Q: How can a small binder cover exposed leucine, isoleucine and methionine side chains while accommodating the charged and polar groups around them? That is the problem at this mostly helical site on an HPt domain-containing protein from Polynucleobacter cosmopolitanus.

The target sequence is: MQTKKLNLSATKNDDGLWDDDRVMSCCLLISKSSYQKIVVDFFEKNHRVDFLITALEDEKSSAILQECHALKGATSMIGLIGFNVLIESIEQSVNRNDFLNKKEMIENLKNILNRSKARFYKDNQSKE

The starting 67-residue minibinder is: SEEEEVKRVVERVFRLAVSIGDQDEFLRTVASILAKLPASVRRRVLEILKLYAKDLAEDIERRLRRR

Modelled complex:
């Protein structure tokens, strides 16, 4: 609990939400403007997280693993490391056919997505 | 220039990865785009994608081989 609160209030890489090196690399590769638009599109237009949540609710192992695989690809590219780690944890549970904590998995997905989104907009909004 | 085209294609792949909800549709779309590129551009795009998302780049390469 203390570790989570400390991570929430930090804007550094210790909160585990964003891979700062990957973010910098993307910005150099395709420009900061293009990177930002892609991340905004992920948070605002991407439905894969909704599909994953539905699959978890239905305990459809194949669909869950399929959505996790796709999300890992997208989140790895943009440096969303905290989300990616959670996705891997979900895959491990599903591979064990363990849905005991599916409600917690869903809440953790929403929480880490919201925290990552808030950090991104805080870091980028005030300078537009 | 060739570098500019590589960057535009990489950006397009990144954008598709976050926007297309169906993974098979995504892979099919990207493979089609890459197959129409000059070989040097396609190779460079795939090298970059491997640095950012190795498993995704390998999925795309696998799809290209099946064309």
């Amino acid at each position: 609990m203390q570790t989570k609160k400390l991570n929430l209030s930090a804007t550094k890489n210790d909160d585990g939400l964003w891979d700062d090196d990957r973010v910098m690399s993307c910005c150099l590769l395709i420009s900061k403007s293009s990177y930002q638009k892609i991340v905004v599109d992920f948070f605002e237009k991407n439905h894969r997280v909704d599909f994953l949540i539905t699959a978890l609710e239905d305990e459809k192992s194949s669909a869950i693993l399929q959505e996790c695989h796709a999300l890992k690809g997208a989140t790895s590219m943009i440096g969303l490391i905290g989300f990616n780690v959670l996705i891997e944890s979900i895959e491990q549970s599903v591979n064990r056919n363990d849905f005991l904590n599916k409600k917690e998995m869903i809440e953790n997905l929403k929480n880490i997505l919201n925290r990552s989104k808030a950090r991104f907009y805080k870091d980028n909004q005030s300078k537009e | 220039s060739e570098e500019e085209e590589v960057k535009r294609v990489v950006e397009r792949v990144f954008r598709l990865a976050v926007s297309i909800g169906d993974q098979d549709e995504f892979l099919r779309t990207v493979a089609s785009i890459l197959a129409k590129l000059p070989a040097s551009v396609r190779r460079r795009v795939l090298e970059i994608l491997k640095l950012y998302a190795k498993d995704l780049a390998e999925d795309i390469e696998r799809r290209l081989r099946r064309r």

A: Each candidate probes it by changing the binder and is compared with the current lead, the best design so far. All structures and outcomes are computed, not measured.

Q: What does V18->K do? In the binder's first helix, V18 rests against target I38 and F42, with a backbone hydrogen bond to N46.

A: Predicted binding is greatly reduced, and the binder cannot be placed reliably. A long, charged side chain probably suits this hydrophobic patch poorly.

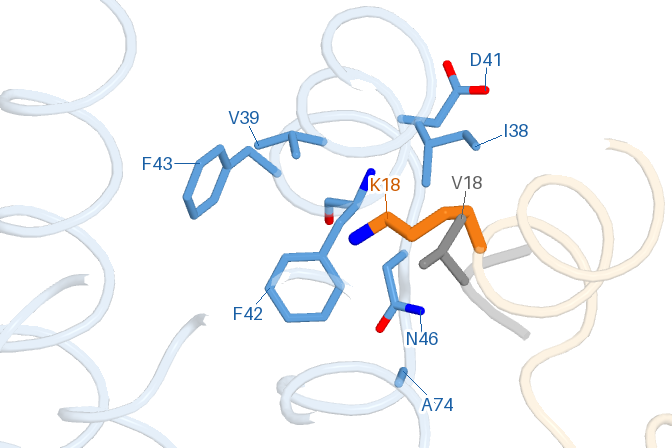
V18->K overlaid on the earlier pose near target I38 and F42, with the old side chain gray, the new one orange and target residues blue. These views use one predicted model apiece and draw its polar contacts as dashes; the text counts only contacts that most of the models share.

Q: And L56->F, where the fourth helix meets target G73 and M77?

A: Predicted binding is essentially unchanged. The ring also reaches target A70, and binder A53 meets target M77, so there seems to be room without reward.

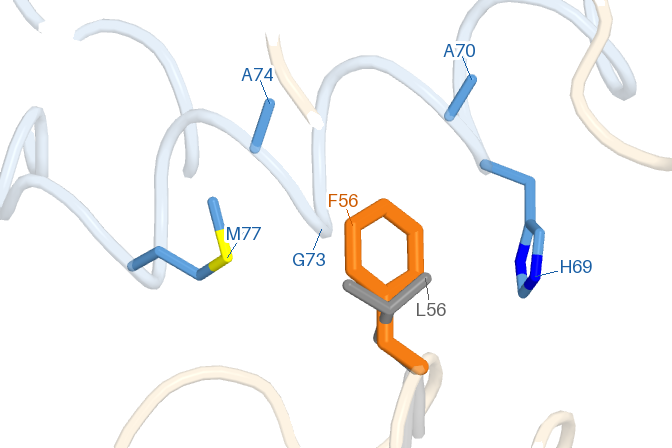
L56->F beside target A70, G73 and M77.

Q: What about A17->V, V18->A, L51->D and L56->K together? A17 touches target M77, and L51 has a backbone hydrogen bond with target R22.

A: This candidate ranks far lower. V17 adds target A74, but A18 loses target I38 and F42, D51 only grazes target R22, and K56 leaves target M77. Lost hydrophobic contact is a plausible cause, though no substitution is isolated.

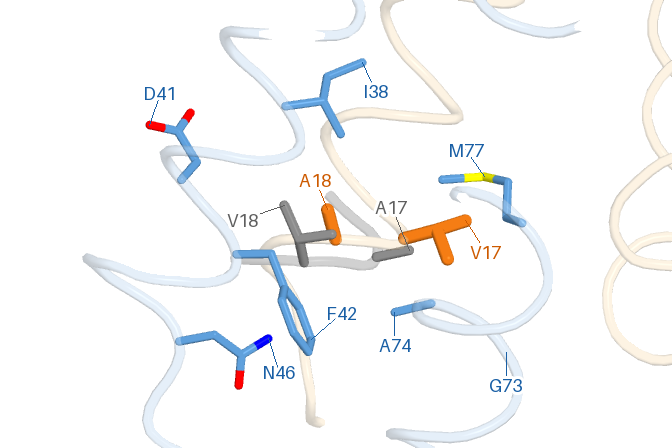
V18->A and A17->V near target I38, F42 and M77.

Q: Suppose R15->Q, V18->T, I48->L and D59->K are combined? On the target, R15 touches I38 and forms a salt bridge with D41, I48 touches L29, and D59 hydrogen-bonds to H69.

A: The predicted effect is strongly negative. Packing persists, but the links to target D41 and H69 vanish, and T18 brings a hydroxyl to a nonpolar patch. Any of these could contribute.

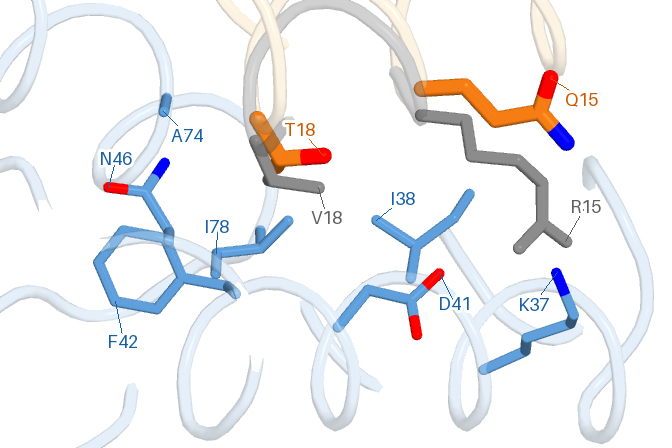
V18->T and R15->Q near target I38, D41 and F42.

Q: How does A17->P fare, at the alanine against target M77?

A: It ranks far lower, with no dependable bound arrangement. Proline lacks the backbone hydrogen-bond donor a helix needs, so it probably distorts the first helix.

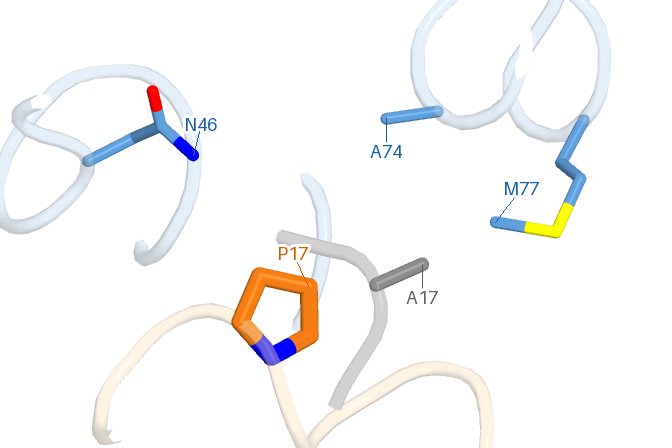
A17->P overlaid on the earlier pose near target A74 and M77.

Q: What about I48->L alone, in the third helix against target L29?

A: The ranking holds about level, and the starting design remains the current lead. Leucine only brushes L29, suggesting that this particular contact matters little.

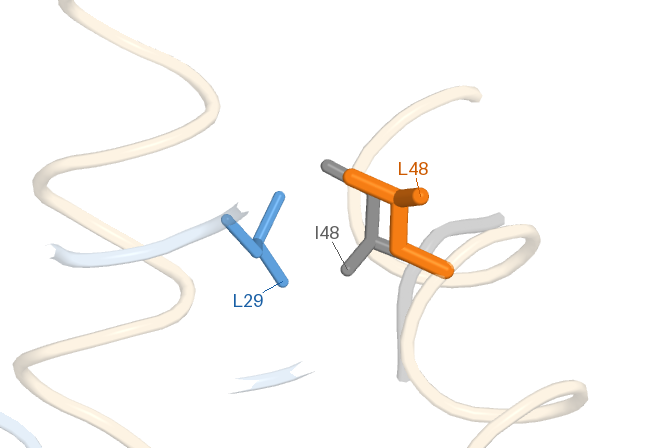
I48->L beside target L29.

Q: In the second helix, Q23 hydrogen-bonds to target R48 and touches A70. What follows from Q23->Y?

A: Predicted binding is improved, and this becomes the current lead. Tyrosine gives up the hydrogen bond and lies against target H69 and A70. Its broad ring may offer more than a flexible polar contact that competes with water.

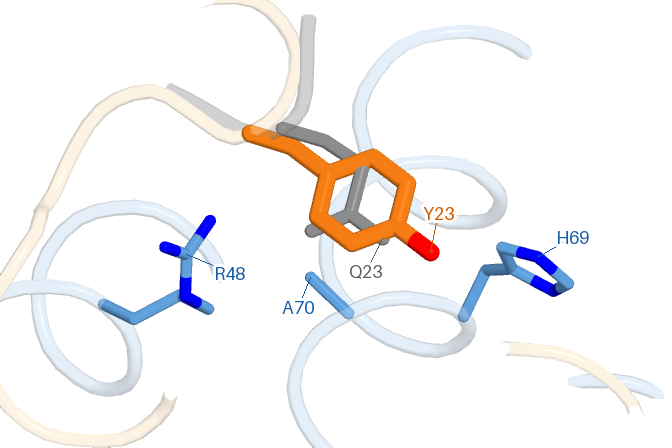
Q23->Y among target R48, H69 and A70.

Q: And F14->L, where the first helix leans on target M77?

A: The predicted effect is negative. Leucine touches target I38, M77 and I78, while M77 gains binder L49 and loses binder A17. Despite leucine's added neighbors, the flat ring may fit better.

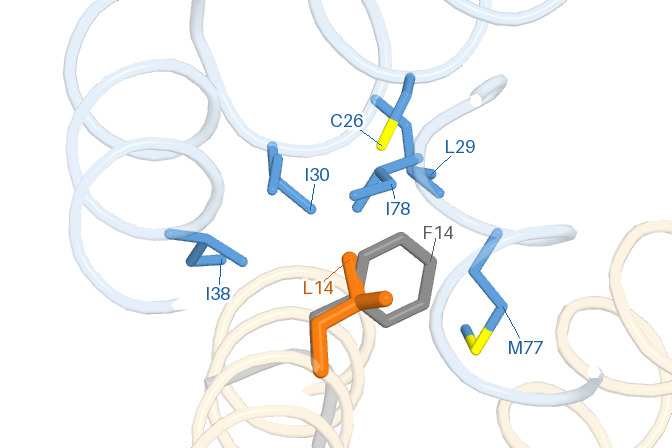
F14->L near target I38, M77 and I78.

Q: E11, in the same helix, touches target I30 and S34 and hydrogen-bonds to the latter. What does E11->N change?

A: It ranks about the same. N11 keeps only target I30, while binder F14 and R15 reach target I38 and K37, respectively. The hydrogen bond looks dispensable.

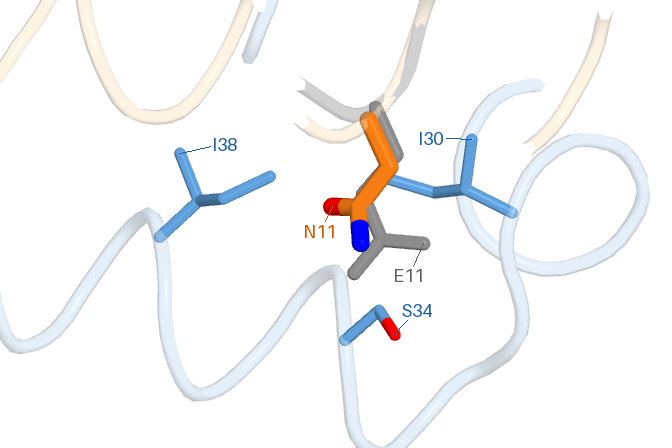
E11->N beside target I30 and S34.

Q: What if F14->Y adds a hydroxyl to the ring against target M77?

A: Predicted binding is sharply reduced. Tyrosine contacts target C26, I30, I38, M77 and I78 and hydrogen-bonds to the M77 backbone. However, binder A17 leaves M77, and binder L51 and Y52 lose hydrogen bonds to target R22 and S25. Accommodating the hydroxyl seems to unsettle the wider interface.

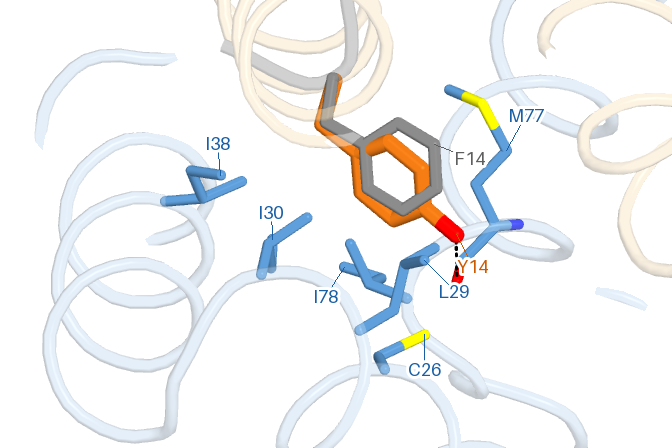
F14->Y among target C26, I30, I38, M77 and I78.

Q: Loop residue G21 has a backbone hydrogen bond with target R48. How about G21->A?

A: The predicted effect is neutral. Alanine trades that bond for contact with target F51, perhaps an even exchange.

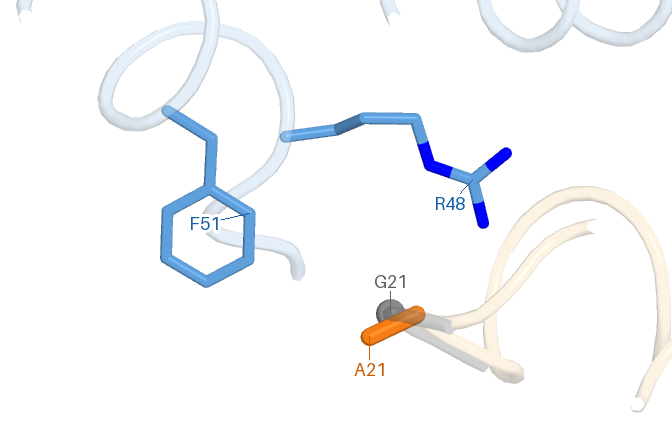
G21->A near target R48 and F51.

Q: And V10->Q, at a first-helix valine that just grazes target L29 and I30?

A: It ranks lower. Glutamine merely skims I30, and such faint contacts do not explain the loss.

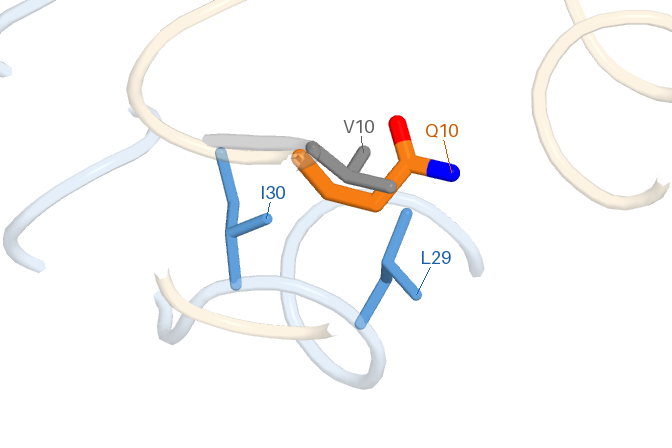
V10->Q beside target L29 and I30.

Q: What of K7->R, F14->K, D55->E and R63->A together? F14 sits on target M77, K7 brushes target L28, L29 and I30, D55 brushes target H69 and K72, and R63 has no lasting partner.

A: The candidate ranks far lower, and its placement becomes uncertain. Charge in the hydrophobic surroundings of F14 is a reasonable suspect, but the other substitutions cannot be excluded.

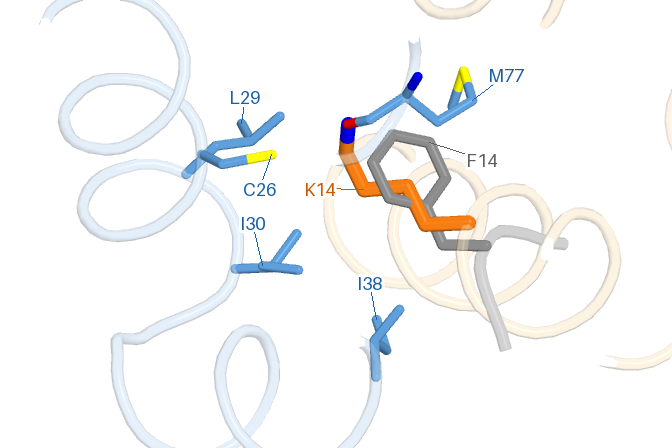
F14->K near target C26, I38 and M77.

Q: What does G21->D do at the loop's backbone link to target R48?

A: The predicted effect is positive, so D21 joins Y23 in the current lead. Aspartate keeps that link, touches target H47 and F51, and hydrogen-bonds to H47. Since alanine reaches F51 without benefit, the polar contacts probably make the difference.

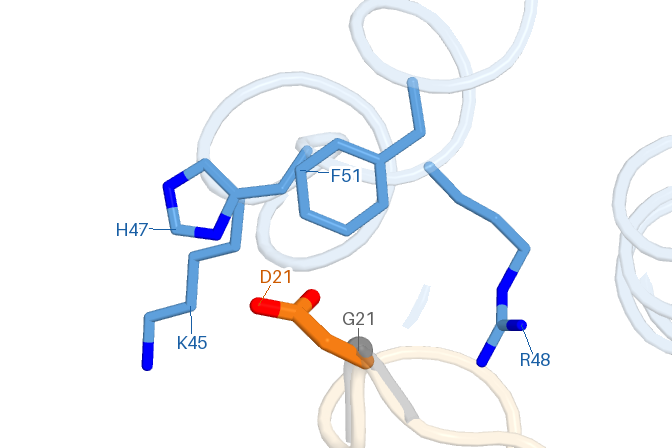
G21->D among target H47, R48 and F51.

Q: D59 hydrogen-bonds to target H69 from the fourth helix. What happens with D59->E?

A: Predicted binding is reduced. Glutamate keeps the bond and lies against H69, but binder A53 and L56 lose target G73. The longer side chain may nudge this segment away.

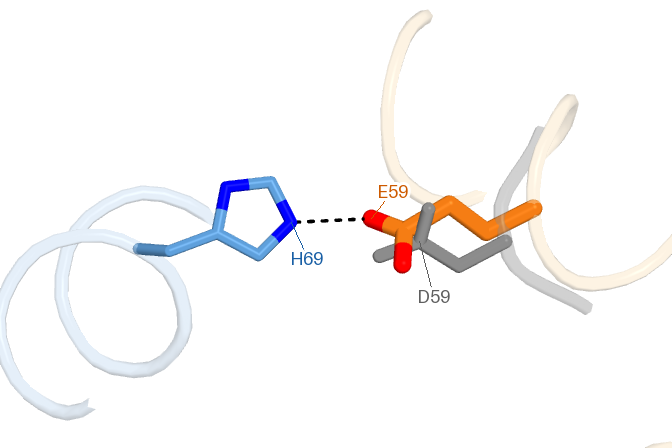
D59->E beside target H69.

Q: How do E11->I, R15->S, L51->E and L56->T fare together? In the current lead, their target partners are I30 and S34 for E11, I38 for R15, R22 for L51, and G73 for L56.

A: This candidate ranks higher, and all four are carried forward. I11 touches target I30 and S34 without the hydrogen bond, S15 hardly reaches target I38, E51 keeps the backbone bond to target R22, and T56 meets target M77. Binder K7 and V10 settle against target I30, and F14 against target C26, though binder Y52 packs less against target S25. Better coverage of I30 or an acid near R22 could help, but the credit belongs to the set.

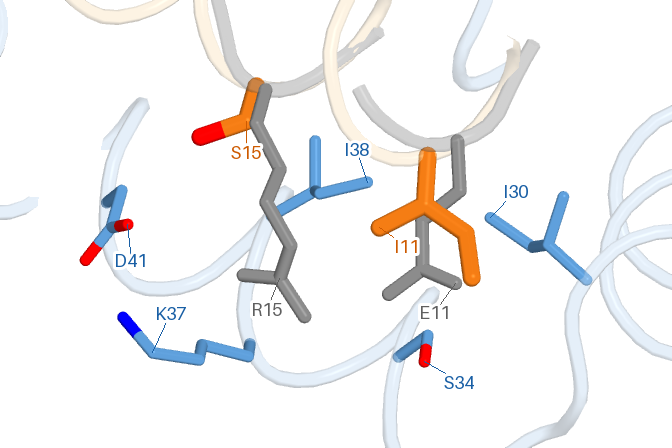
E11->I and R15->S near target I30, S34 and I38.

Q: What if I11->A trims that side chain against target I30 and S34?

A: Predicted binding is about unchanged, so I11 stays. Alanine still touches I30, and binder K7 shifts to target L29. Bulk here appears unnecessary.

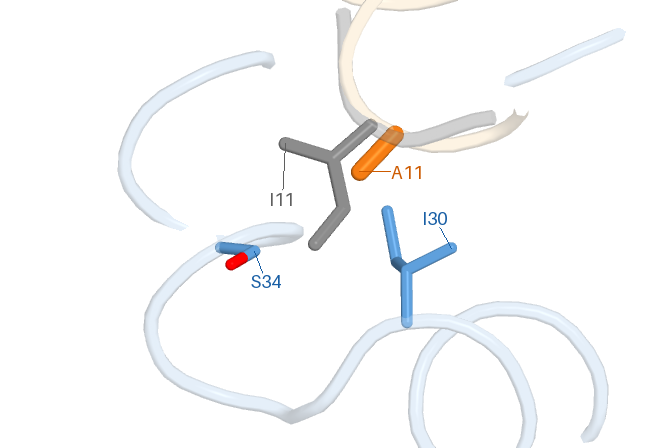
I11->A beside target I30 and S34.

Q: And K7->Q, where the first helix touches target I30?

A: The ranking hardly moves, and K7 is kept. Glutamine hydrogen-bonds to the backbone of target L29, which binder V10 now touches. Binder Y52 loses its bond to target C26 and binder T56 leaves target M77, possibly offsetting those gains.

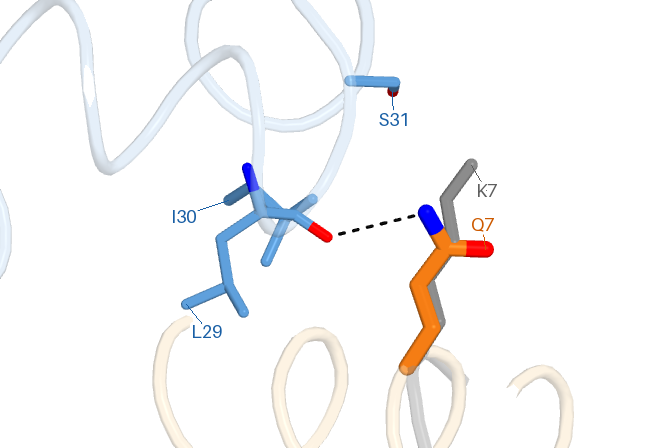
K7->Q near target L29, I30 and S31.

Q: Which design is best overall?

A: The one carrying E11->I, R15->S, G21->D, Q23->Y, L51->E and L56->T. It ranks far higher than the start, and its interface is confidently predicted.

Its sequence is: SEEEEVKRVVIRVFSLAVSIDDYDEFLRTVASILAKLPASVRRRVLEILKEYAKDTAEDIERRLRRR

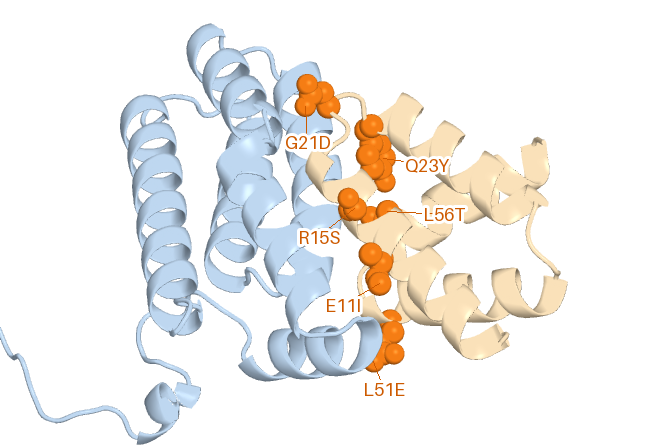
The final complex, with the target pale blue, the binder pale orange and side chains that differ from the start as orange spheres.

Q: What does this target want from a binder?

A: The predictions favor a nonpolar center, with binder F14, A17 and V18 covering target C26, I38, F42 and M77. Binder Y52 spans target R22, C26, L29 and M77, though no candidate varies it. Around that center, they favor tyrosine at binder position 23 against target H69 and A70, and short aspartates at 21 and 59 bonding to target H47 and H69. Binder positions 7, 11, 48 and 56 tolerate some variety.

They disfavor lysine at binder position 18, proline at 17, glutamine at 10, glutamate at 59, and even leucine or tyrosine at 14. Extra contacts at one position do not ensure better predicted binding, especially when others are lost elsewhere.